A tryptophan on a helix near the start of the chain was the landmark of this site, a broad indole ring among hydrophobic and charged neighbours. It belonged to the target, a helix-turn-helix domain containing protein from an uncultured Caudovirales phage, and the binder was a nanobody. Every structure and binding effect described here was computed, not measured.

Target sequence: MSARARATDPWTSMDAAMRVATQPLKSRILYLFEEHRYPLTDEQLIALYRKQAISYRWSLASDSGIRSRRSELVDEGELIDTGRTELTVSGRHTTLWGLPWLLS

Starting nanobody: QVQLQESGGGLVQAGGSLRLSCAASGRIEDFSVVAWFRQTPGKEREFVAAIMIKTGSTLYADSVKGRLTISRGNAKNTVSLQMNVLKPDDTAVYYCAAREITPYYVKSYWGQGTQVTVSS

Predicted structure:
Amino acid sequence: MSARARATDPWTSMDAAMRVATQPLKSRILYLFEEHRYPLTDEQLIALYRKQAISYRWSLASDSGIRSRRSELVDEGELIDTGRTELTVSGRHTTLWGLPWLLS
Amino acid sequence: QVQLQESGGGLVQAGGSLRLSCAASGRIEDFSVVAWFRQTPGKEREFVAAIMIKTGSTLYADSVKGRLTISRGNAKNTVSLQMNVLKPDDTAVYYCAAREITPYYVKSYWGQGTQVTVSS
């Protein structure tokens, strides 16, 4: 048995998730990462969600709701910690998240 | 509904080559990623290779690096897997999979598989 259920195997997590109804906010978050094509911090993801929600007429989502769904996607292997950070306006380091197959 | 069809499998001697093809019934540009998986009887399905359709970037499992190459196929709406220096351990059913990500849904598609058998 291979231990290939690591976070870098994008299809293993998605295959399992297809047995359960896809949560709309998770699908929208994945779409934002796919279209942006670069890693995002949570603050950047939230800002991008608010902008695109107008364009696509998505329901409102709280900042904490977006962070929670992003965290779940990471636990599921759909997003990963890129190992990179950015500085916030306050000078704190914050994690850049990304799609596993867009890392190089 | 989009359908994926694999072809190019077969029996080959160790050290030989095969080229698998995955044909989509719809536009391949509608997918974010197309990938190959494989499964040996009694084992879990494992990732082999993926290509990001919009960028052409590729990703490979460690077990196949340097021997297998995924690319857009020459025929319309296809993805190919060139398999070189094949080993008996490469014997498996090979599945094509594709993932569509839109503002409204994420959906995955799977082919029925094509058998690759590598004899010693």
């Amino acid at each position: 048995m291979s231990a290939r259920a690591r976070a870098t195997d994008p299809w293993t997590s998605m295959d399992a998730a297809m047995r359960v109804a896809t949560q709309p906010l998770k699908s929208r978050i994945l779409y934002l990462f796919e279209e942006h094509r670069y890693p995002l911090t949570d603050e950047q993801l939230i800002a991008l969600y608010r902008k695109q929600a107008i364009s696509y007429r998505w329901s409102l989502a709280s900042d904490s709701g977006i962070r929670s769904r992003r965290s779940e996607l990471v636990d599921e292997g759909e997003l990963i910690d890129t190992g990179r950070t950015e500085l916030t306006v306050s000078g704190r380091h914050t994690t850049l998240w990304g799609l596993p197959w867009l890392l190089s | 509904q989009v359908q994926l069809q694999e072809s190019g499998g077969g029996l080959v001697q160790a050290g030989g080559s095969l080229r698998l093809s995955c044909a989509a019934s719809g536009r391949i540009e509608d997918f974010s990623v197309v990938a190959w998986f494989r499964q040996t009887p009694g084992k879990e399905r494992e990732f082999v290779a993926a290509i990001m359709i919009k960028t052409g970037s590729t990703l490979y499992a460690d077990s196949v690096k340097g021997r297998l190459t995924i690319s857009r196929g020459n025929a319309k709406n296809t993805v190919s897997l060139q398999m070189n220096v094949l080993k008996p351990d490469d014997t498996a059913v090979y599945y094509c999979a594709a993932r569509e990500i839109t503002p409204y849904y994420v959906k995955s598609y799977w082919g029925q598989g094509t058998q690759v058998t590598v004899s010693s």

Numbering runs sequentially along each chain, not by an antibody scheme. At the outset that tryptophan, target Trp11, lay against binder Val33, Ala35, Phe37 and Phe47, while the binder's CDR2 loop covered target Trp101. Mutations were always in the binder, and each mutant was compared with the parent sequence, meaning the best design up to that point.

The Leu59 to Trp mutant was set against the parent sequence, and its predicted binding was about the same. In CDR2, leucine had rested on target Trp101, whereas the larger ring lay against target Pro10 and Ser104. Binder Tyr105 gained a backbone hydrogen bond to target Ser27, but binder Pro103 lost its hold on target Tyr56 and Trp58. Gains and losses may have cancelled, and Leu59 stayed.

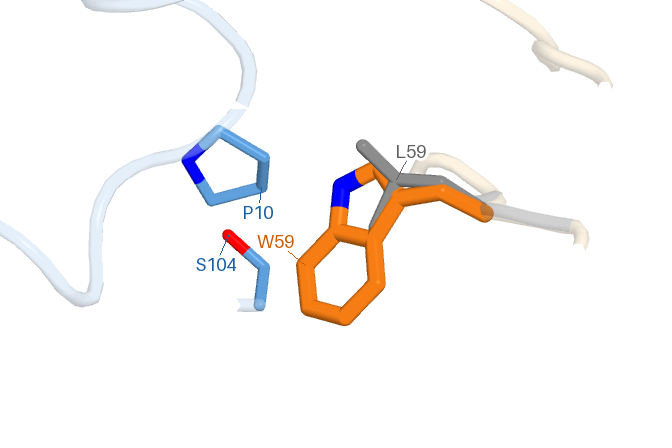
Leu59 to Trp near target Pro10 and Ser104, with the old side chain in gray overlaid on the new pose, the new one in orange and target residues in blue. In every panel, a dashed line is a polar contact in that particular model; some don't hold up in repeat predictions, and the text doesn't count them.

Ser32 to Arg with Ser108 to Tyr was predicted to lower affinity sharply. Ser32 in CDR1 had sat against target Glu34, and Ser108 in CDR3 had only grazed target Met14 and Met18. The mutant could not be placed reliably, so the pair was dropped without showing which larger side chain was responsible.

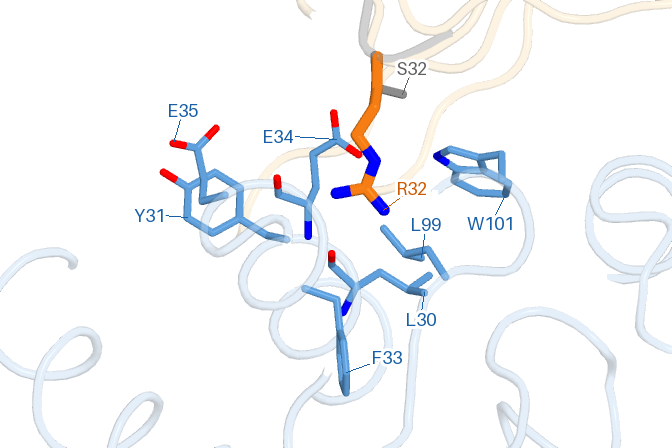
Ser32 to Arg overlaid on the earlier pose, near target Tyr31, Glu34 and Trp101.

Modelling Ser108 to Tyr alone suggested far poorer binding. Again no dependable pose emerged, so this mutation was damaging by itself. Serine's light contact with the target methionines probably did not mean there was room for an aromatic ring.

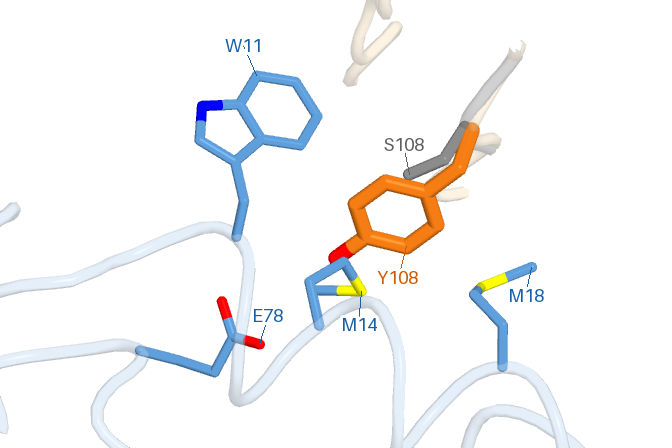
Ser108 to Tyr overlaid on the earlier pose, near target Met14 and Met18.

With Leu59 to Thr and Ala98 to Tyr, predicted binding was inferior to that of the parent sequence. Threonine only brushed target Trp101, and the tyrosine, at a CDR3 position with no steady contact before, scarcely reached target Trp11. The binder shifted, gaining a hydrogen bond from its Ser32 to target Glu34 and contact between its Trp110 and target Trp11. However, CDR3 lost contacts with target Leu30, Tyr56 and Trp58, which perhaps outweighed the gains.

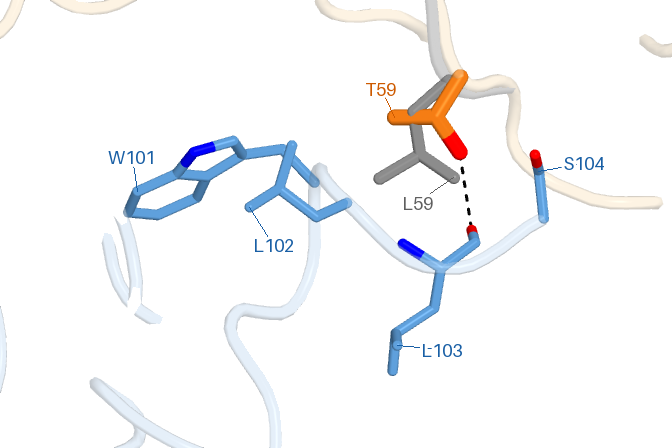
Leu59 to Thr near target Trp101, Leu102 and Ser104, with the old binder overlaid on the new pose.

The mutant combining Leu59 to Pro and Tyr105 to Arg was classed as strongly affinity-lowering in the prediction. It replaced the leucine on target Trp101 and a CDR3 tyrosine that skimmed target Ser27, and yielded no trustworthy pose. Proline restricts the backbone and arginine adds charge, but their effects could not be separated.

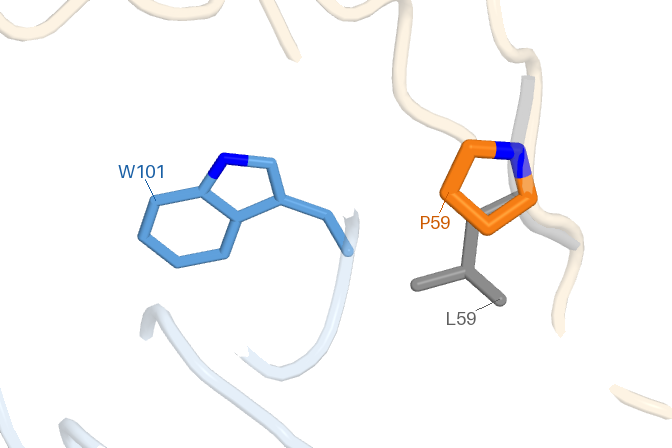
Leu59 to Pro overlaid on the earlier pose, beside target Trp101.

Calculations on Pro103 to Leu pointed to much weaker binding. This CDR3 proline had nestled against target Tyr31 and Tyr56, with its backbone hydrogen-bonded to target Trp58. With leucine, the complex could not be modelled with confidence.

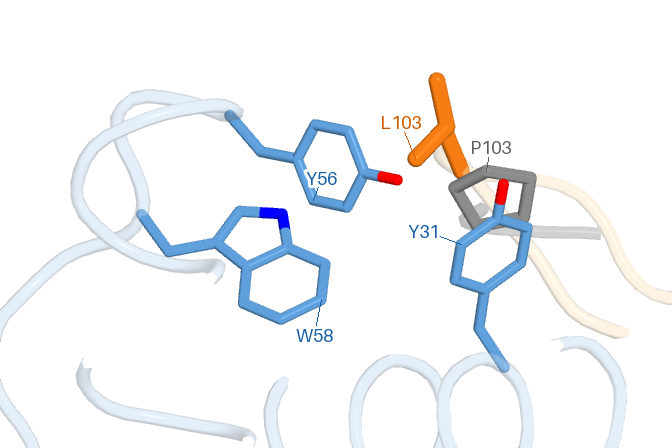
Pro103 to Leu near target Tyr31, Tyr56 and Trp58.

Pro103 to Ile, compared with the same parent sequence, was also predicted to bind far worse and gave no reliable pose. Greasiness was apparently not enough here. Proline's compact ring suits aromatic faces and may also have held the loop in shape, so it was retained.

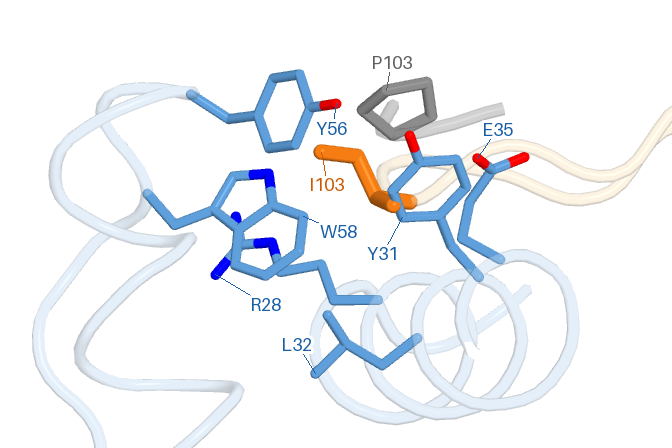
Pro103 to Ile overlaid on the earlier pose, near target Tyr31, Tyr56 and Trp58.

Val33 to Phe was predicted to enhance affinity. In CDR1, valine had touched only target Trp11, while phenylalanine also reached target Met14 and Trp101, plausibly filling a hydrophobic space between them. Binder Leu59 now met target Trp11, and binder Thr58 gained a backbone hydrogen bond to target Ser104. This mutant became the parent sequence.

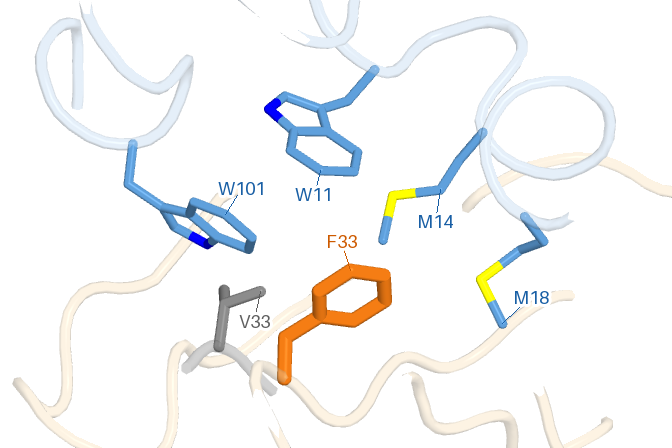
Val33 to Phe among target Trp11, Met14, Met18 and Trp101.

Modelling Phe33 to Val with Val106 to Ile suggested poorer binding. The restored valine lost both target tryptophans and hardly touched target Met14. In CDR3, position 106 exchanged target Ala21 for Leu30 while keeping Ser27. Removing the ring probably mattered, although the isoleucine could have contributed, and neither mutation was kept.

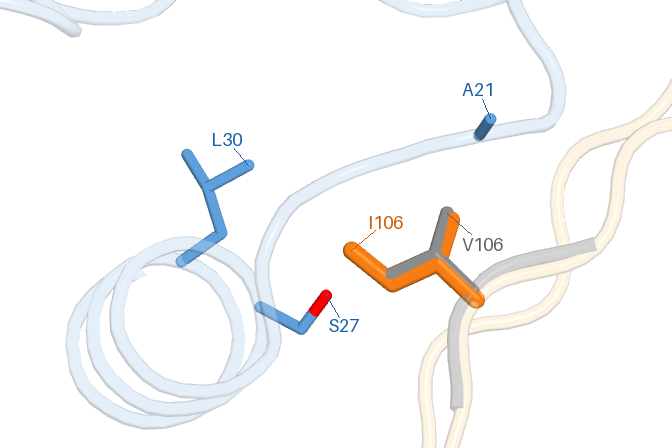
Val106 to Ile near target Ala21, Ser27 and Leu30.

The mutant carrying Ala97 to Tyr and Arg99 to Phe fell below the parent sequence in predicted binding. In CDR3, Arg99 had formed a salt bridge with target Glu78 and a hydrogen bond to the backbone of target Ala17, whereas phenylalanine merely leaned on Ala17. Tyr97 made a new contact with target Met18, but the pose moved and binder Phe33 left target Trp11. The added rings seemed poor compensation for what was lost.

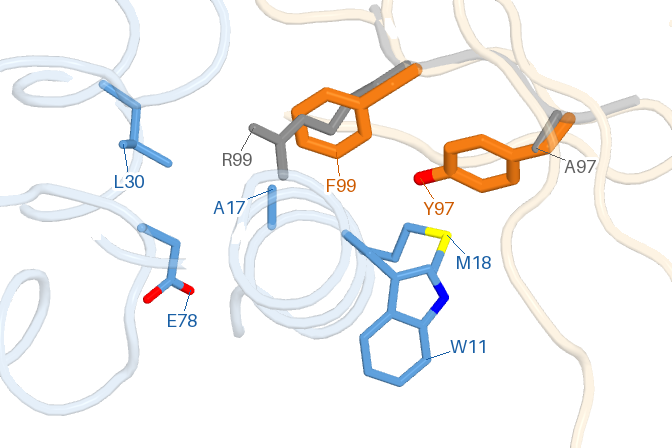
Arg99 to Phe and Ala97 to Tyr near target Ala17, Met18 and Glu78.

Ser32 to Glu with Val106 to Glu was computed to be severely affinity-lowering. Ser32 had been hydrogen-bonded to target Glu34, and Val106 had lain against target Ala21 and Ser27. No credible pose remained. Repulsion from Glu34 or burial of a charge at position 106 could each have been responsible.

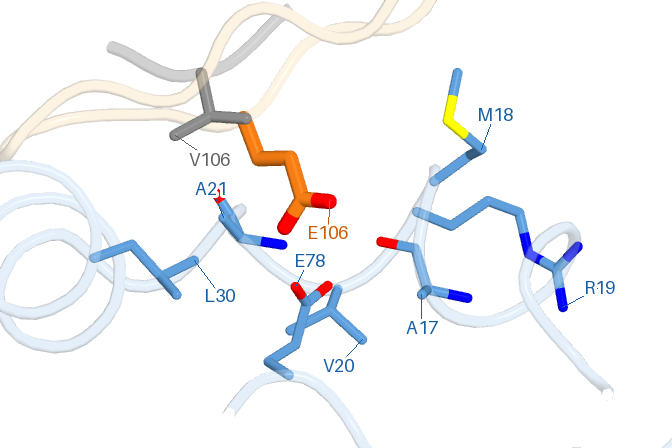
Val106 to Glu overlaid on the earlier pose, near target Ala21, Leu30 and Glu78.

Calculations on Thr58 to Val with Arg99 to Pro indicated far poorer binding, again without a settled pose. Thr58 in CDR2 had bonded to target Ser104 through its backbone, which valine could in principle also do. Proline could not replace the arginine's salt bridge to target Glu78, making it the likelier, though unproven, cause.

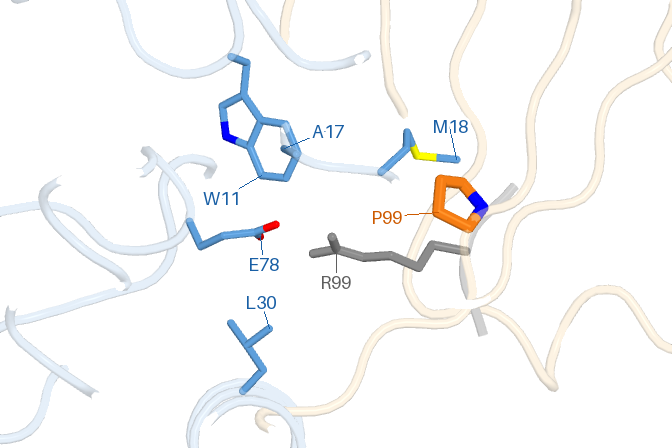
Arg99 to Pro overlaid on the earlier pose, near target Ala17, Met18 and Glu78.

Ser32 to Arg, now on its own, was set against the parent sequence and predicted to bind far worse. Arginine replaced serine's hydrogen bond to target Glu34 with a salt bridge, and binder Thr58 lost its bond to target Ser104. These contacts did not explain so large a drop. An attractive charge pair was no guarantee of improvement, and Ser32 stayed.

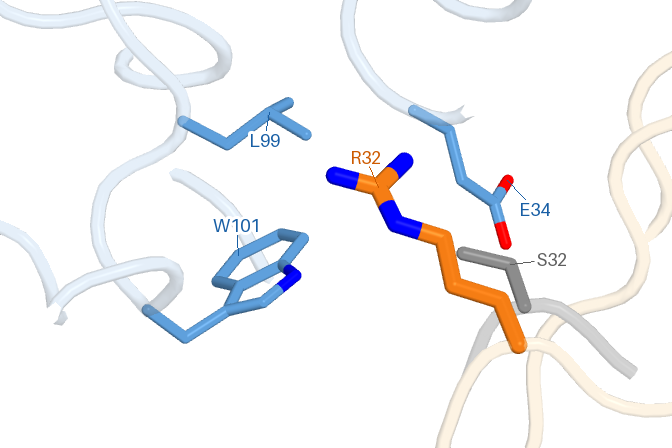
Ser32 to Arg near target Glu34, Leu99 and Trp101.

Ser57 to Pro with Leu59 to Gln was classed as affinity-enhancing by the calculation. In CDR2, position 57 gave up its contact with target Trp101. Glutamine still lay against target Trp11, as leucine had, but also hydrogen-bonded to it, to target Ser104 and to the backbone of target Trp101. The pose shifted, bringing binder Trp110 onto target Asp15 and drawing binder Pro103 away from target Tyr56. The amide's bonds offered a plausible explanation, though neither mutation was tested alone. Both entered the parent sequence.

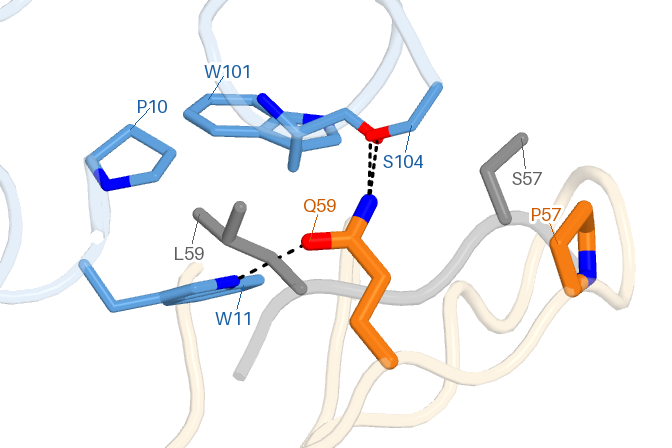
Leu59 to Gln and Ser57 to Pro near target Trp11, Trp101 and Ser104.

Modelling Val106 to Gln suggested much poorer binding. Valine had touched target Thr22 and Ser27, while glutamine met Ala21, Ser27 and Leu30. As the binder moved, its Pro103 regained target Tyr56, but its Phe33 and Ala50 came off target Trp11. The longer, polar side chain may have disturbed the fit well beyond its own position.

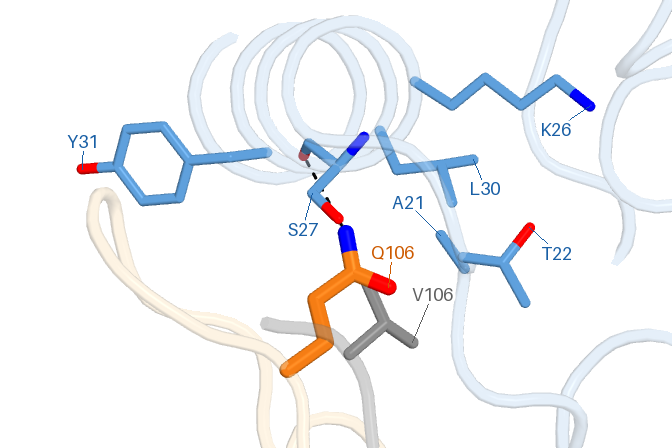
Val106 to Gln near target Ala21, Thr22, Ser27 and Leu30.

The Ser108 to Gly mutant was essentially indistinguishable from the parent sequence in predicted binding. Serine had rested on target Met18 and hydrogen-bonded to its backbone, whereas glycine made only faint contact. Elsewhere, CDR3 gained contacts with target Glu34 and Tyr56 and a backbone bond to target Trp58. Smallness may have mattered more here than the hydroxyl, and serine was left in place.

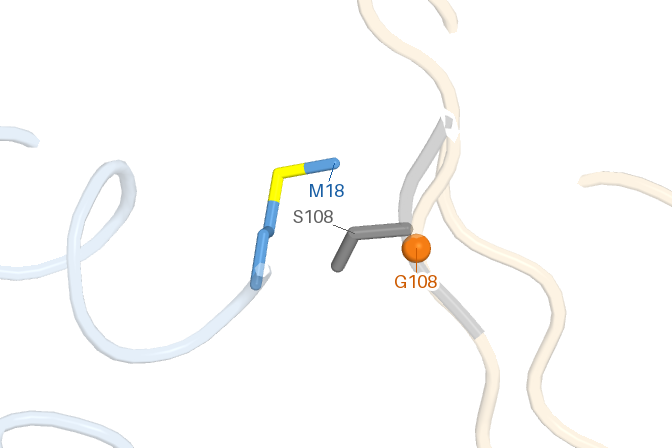
Ser108 to Gly beside target Met18.

Val106 to Ile, this time alone, was predicted to lower affinity. Isoleucine kept target Ser27 but traded target Thr22 for Leu30. That exchange did not clearly account for the decline, although together with the glutamine result it hinted at little room for anything larger than valine.

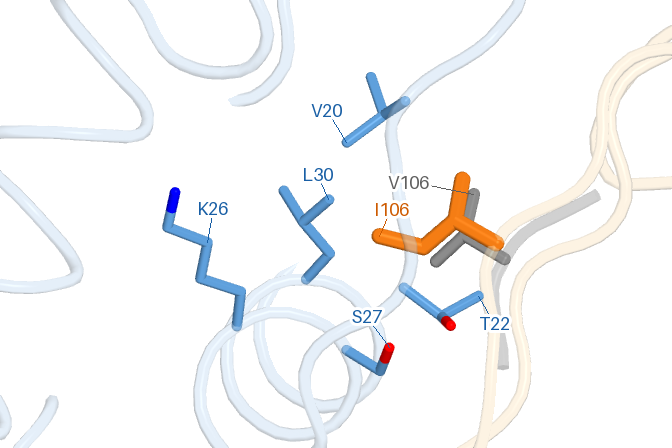
Val106 to Ile near target Thr22, Ser27 and Leu30.

Calculations on Ile101 to Leu suggested roughly unchanged binding. In CDR3, isoleucine had contacted target Leu30, Tyr31 and Trp101. Leucine kept the first two and reached target Ser27 and Glu34 in place of Trp101. The pose shifted, taking binder Phe33 off both target tryptophans while binder Phe37 gained target Met14 and Met18. This looked like an even trade, and the parent sequence stood.

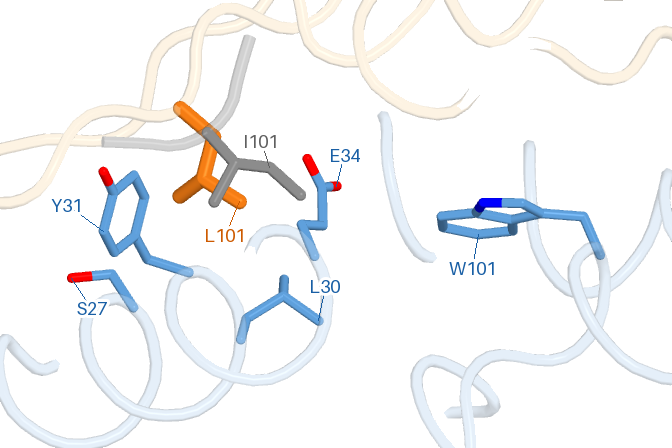
Ile101 to Leu among target Ser27, Leu30, Tyr31, Glu34 and Trp101.

The Ile101 to Phe mutant was set against the parent sequence, and its predicted binding was superior. The ring kept target Leu30 and Trp101 and exchanged target Tyr31 for Glu34. Binder Pro103 recovered target Tyr56 and its backbone bond to target Trp58, although binder Ser108 lost its bond to target Met18. A broad aromatic face probably spanned this patch better than either aliphatic side chain, and the mutation was kept.

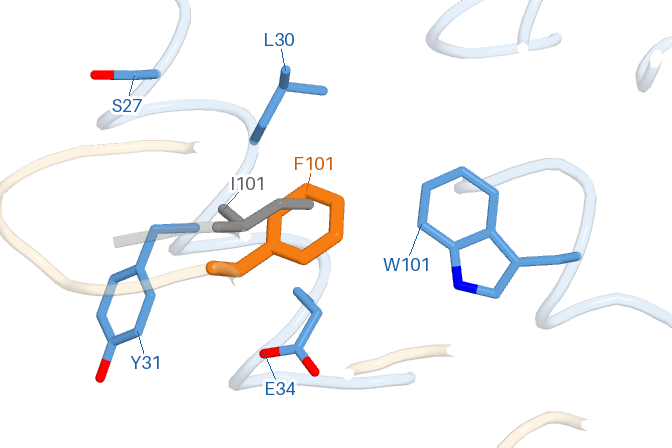
Ile101 to Phe among target Leu30, Tyr31, Glu34 and Trp101.

That mutant was the best design overall, carrying Val33 to Phe, Ser57 to Pro, Leu59 to Gln and Ile101 to Phe. It was predicted to bind far better than the starting nanobody, with a confidently modelled interface.

Final nanobody: QVQLQESGGGLVQAGGSLRLSCAASGRIEDFSFVAWFRQTPGKEREFVAAIMIKTGPTQYADSVKGRLTISRGNAKNTVSLQMNVLKPDDTAVYYCAAREFTPYYVKSYWGQGTQVTVSS

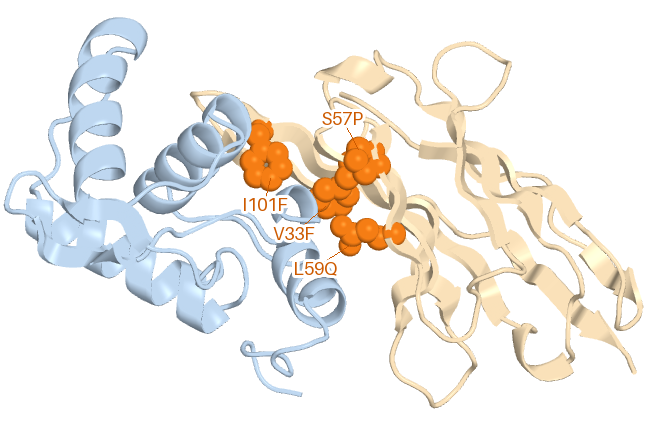
The whole final complex, with the target in pale blue, the binder in pale orange and the side chains that differ from the start as orange spheres.

For this target, the predictions favored aromatic packing around its two tryptophans: binder Phe33 between target Trp11, Met14, Met18 and Trp101, and binder Phe101 across target Leu30 and Trp101. Binder Phe47, Ala50 and Met52 completed the cover of Trp11. At the edge, they favored binder Gln59, able both to pack and to hydrogen-bond, in company with Pro57. Salt bridges joined binder Arg99, Arg45 and Lys54 to target Glu78, Asp15 and Glu34 respectively, though only Arg99 was mutated, and never alone.

Elsewhere the predictions favored compact side chains on the binder: Pro103 against target Tyr31 and Tyr56, Val106 against target Ser27 and Leu30, Ser32 bonded to target Glu34, and serine or glycine at 108 beside target Met18. They argued against enlarging any of these, even when the replacement offered a salt bridge, and against giving up Arg99 or the ring at position 33.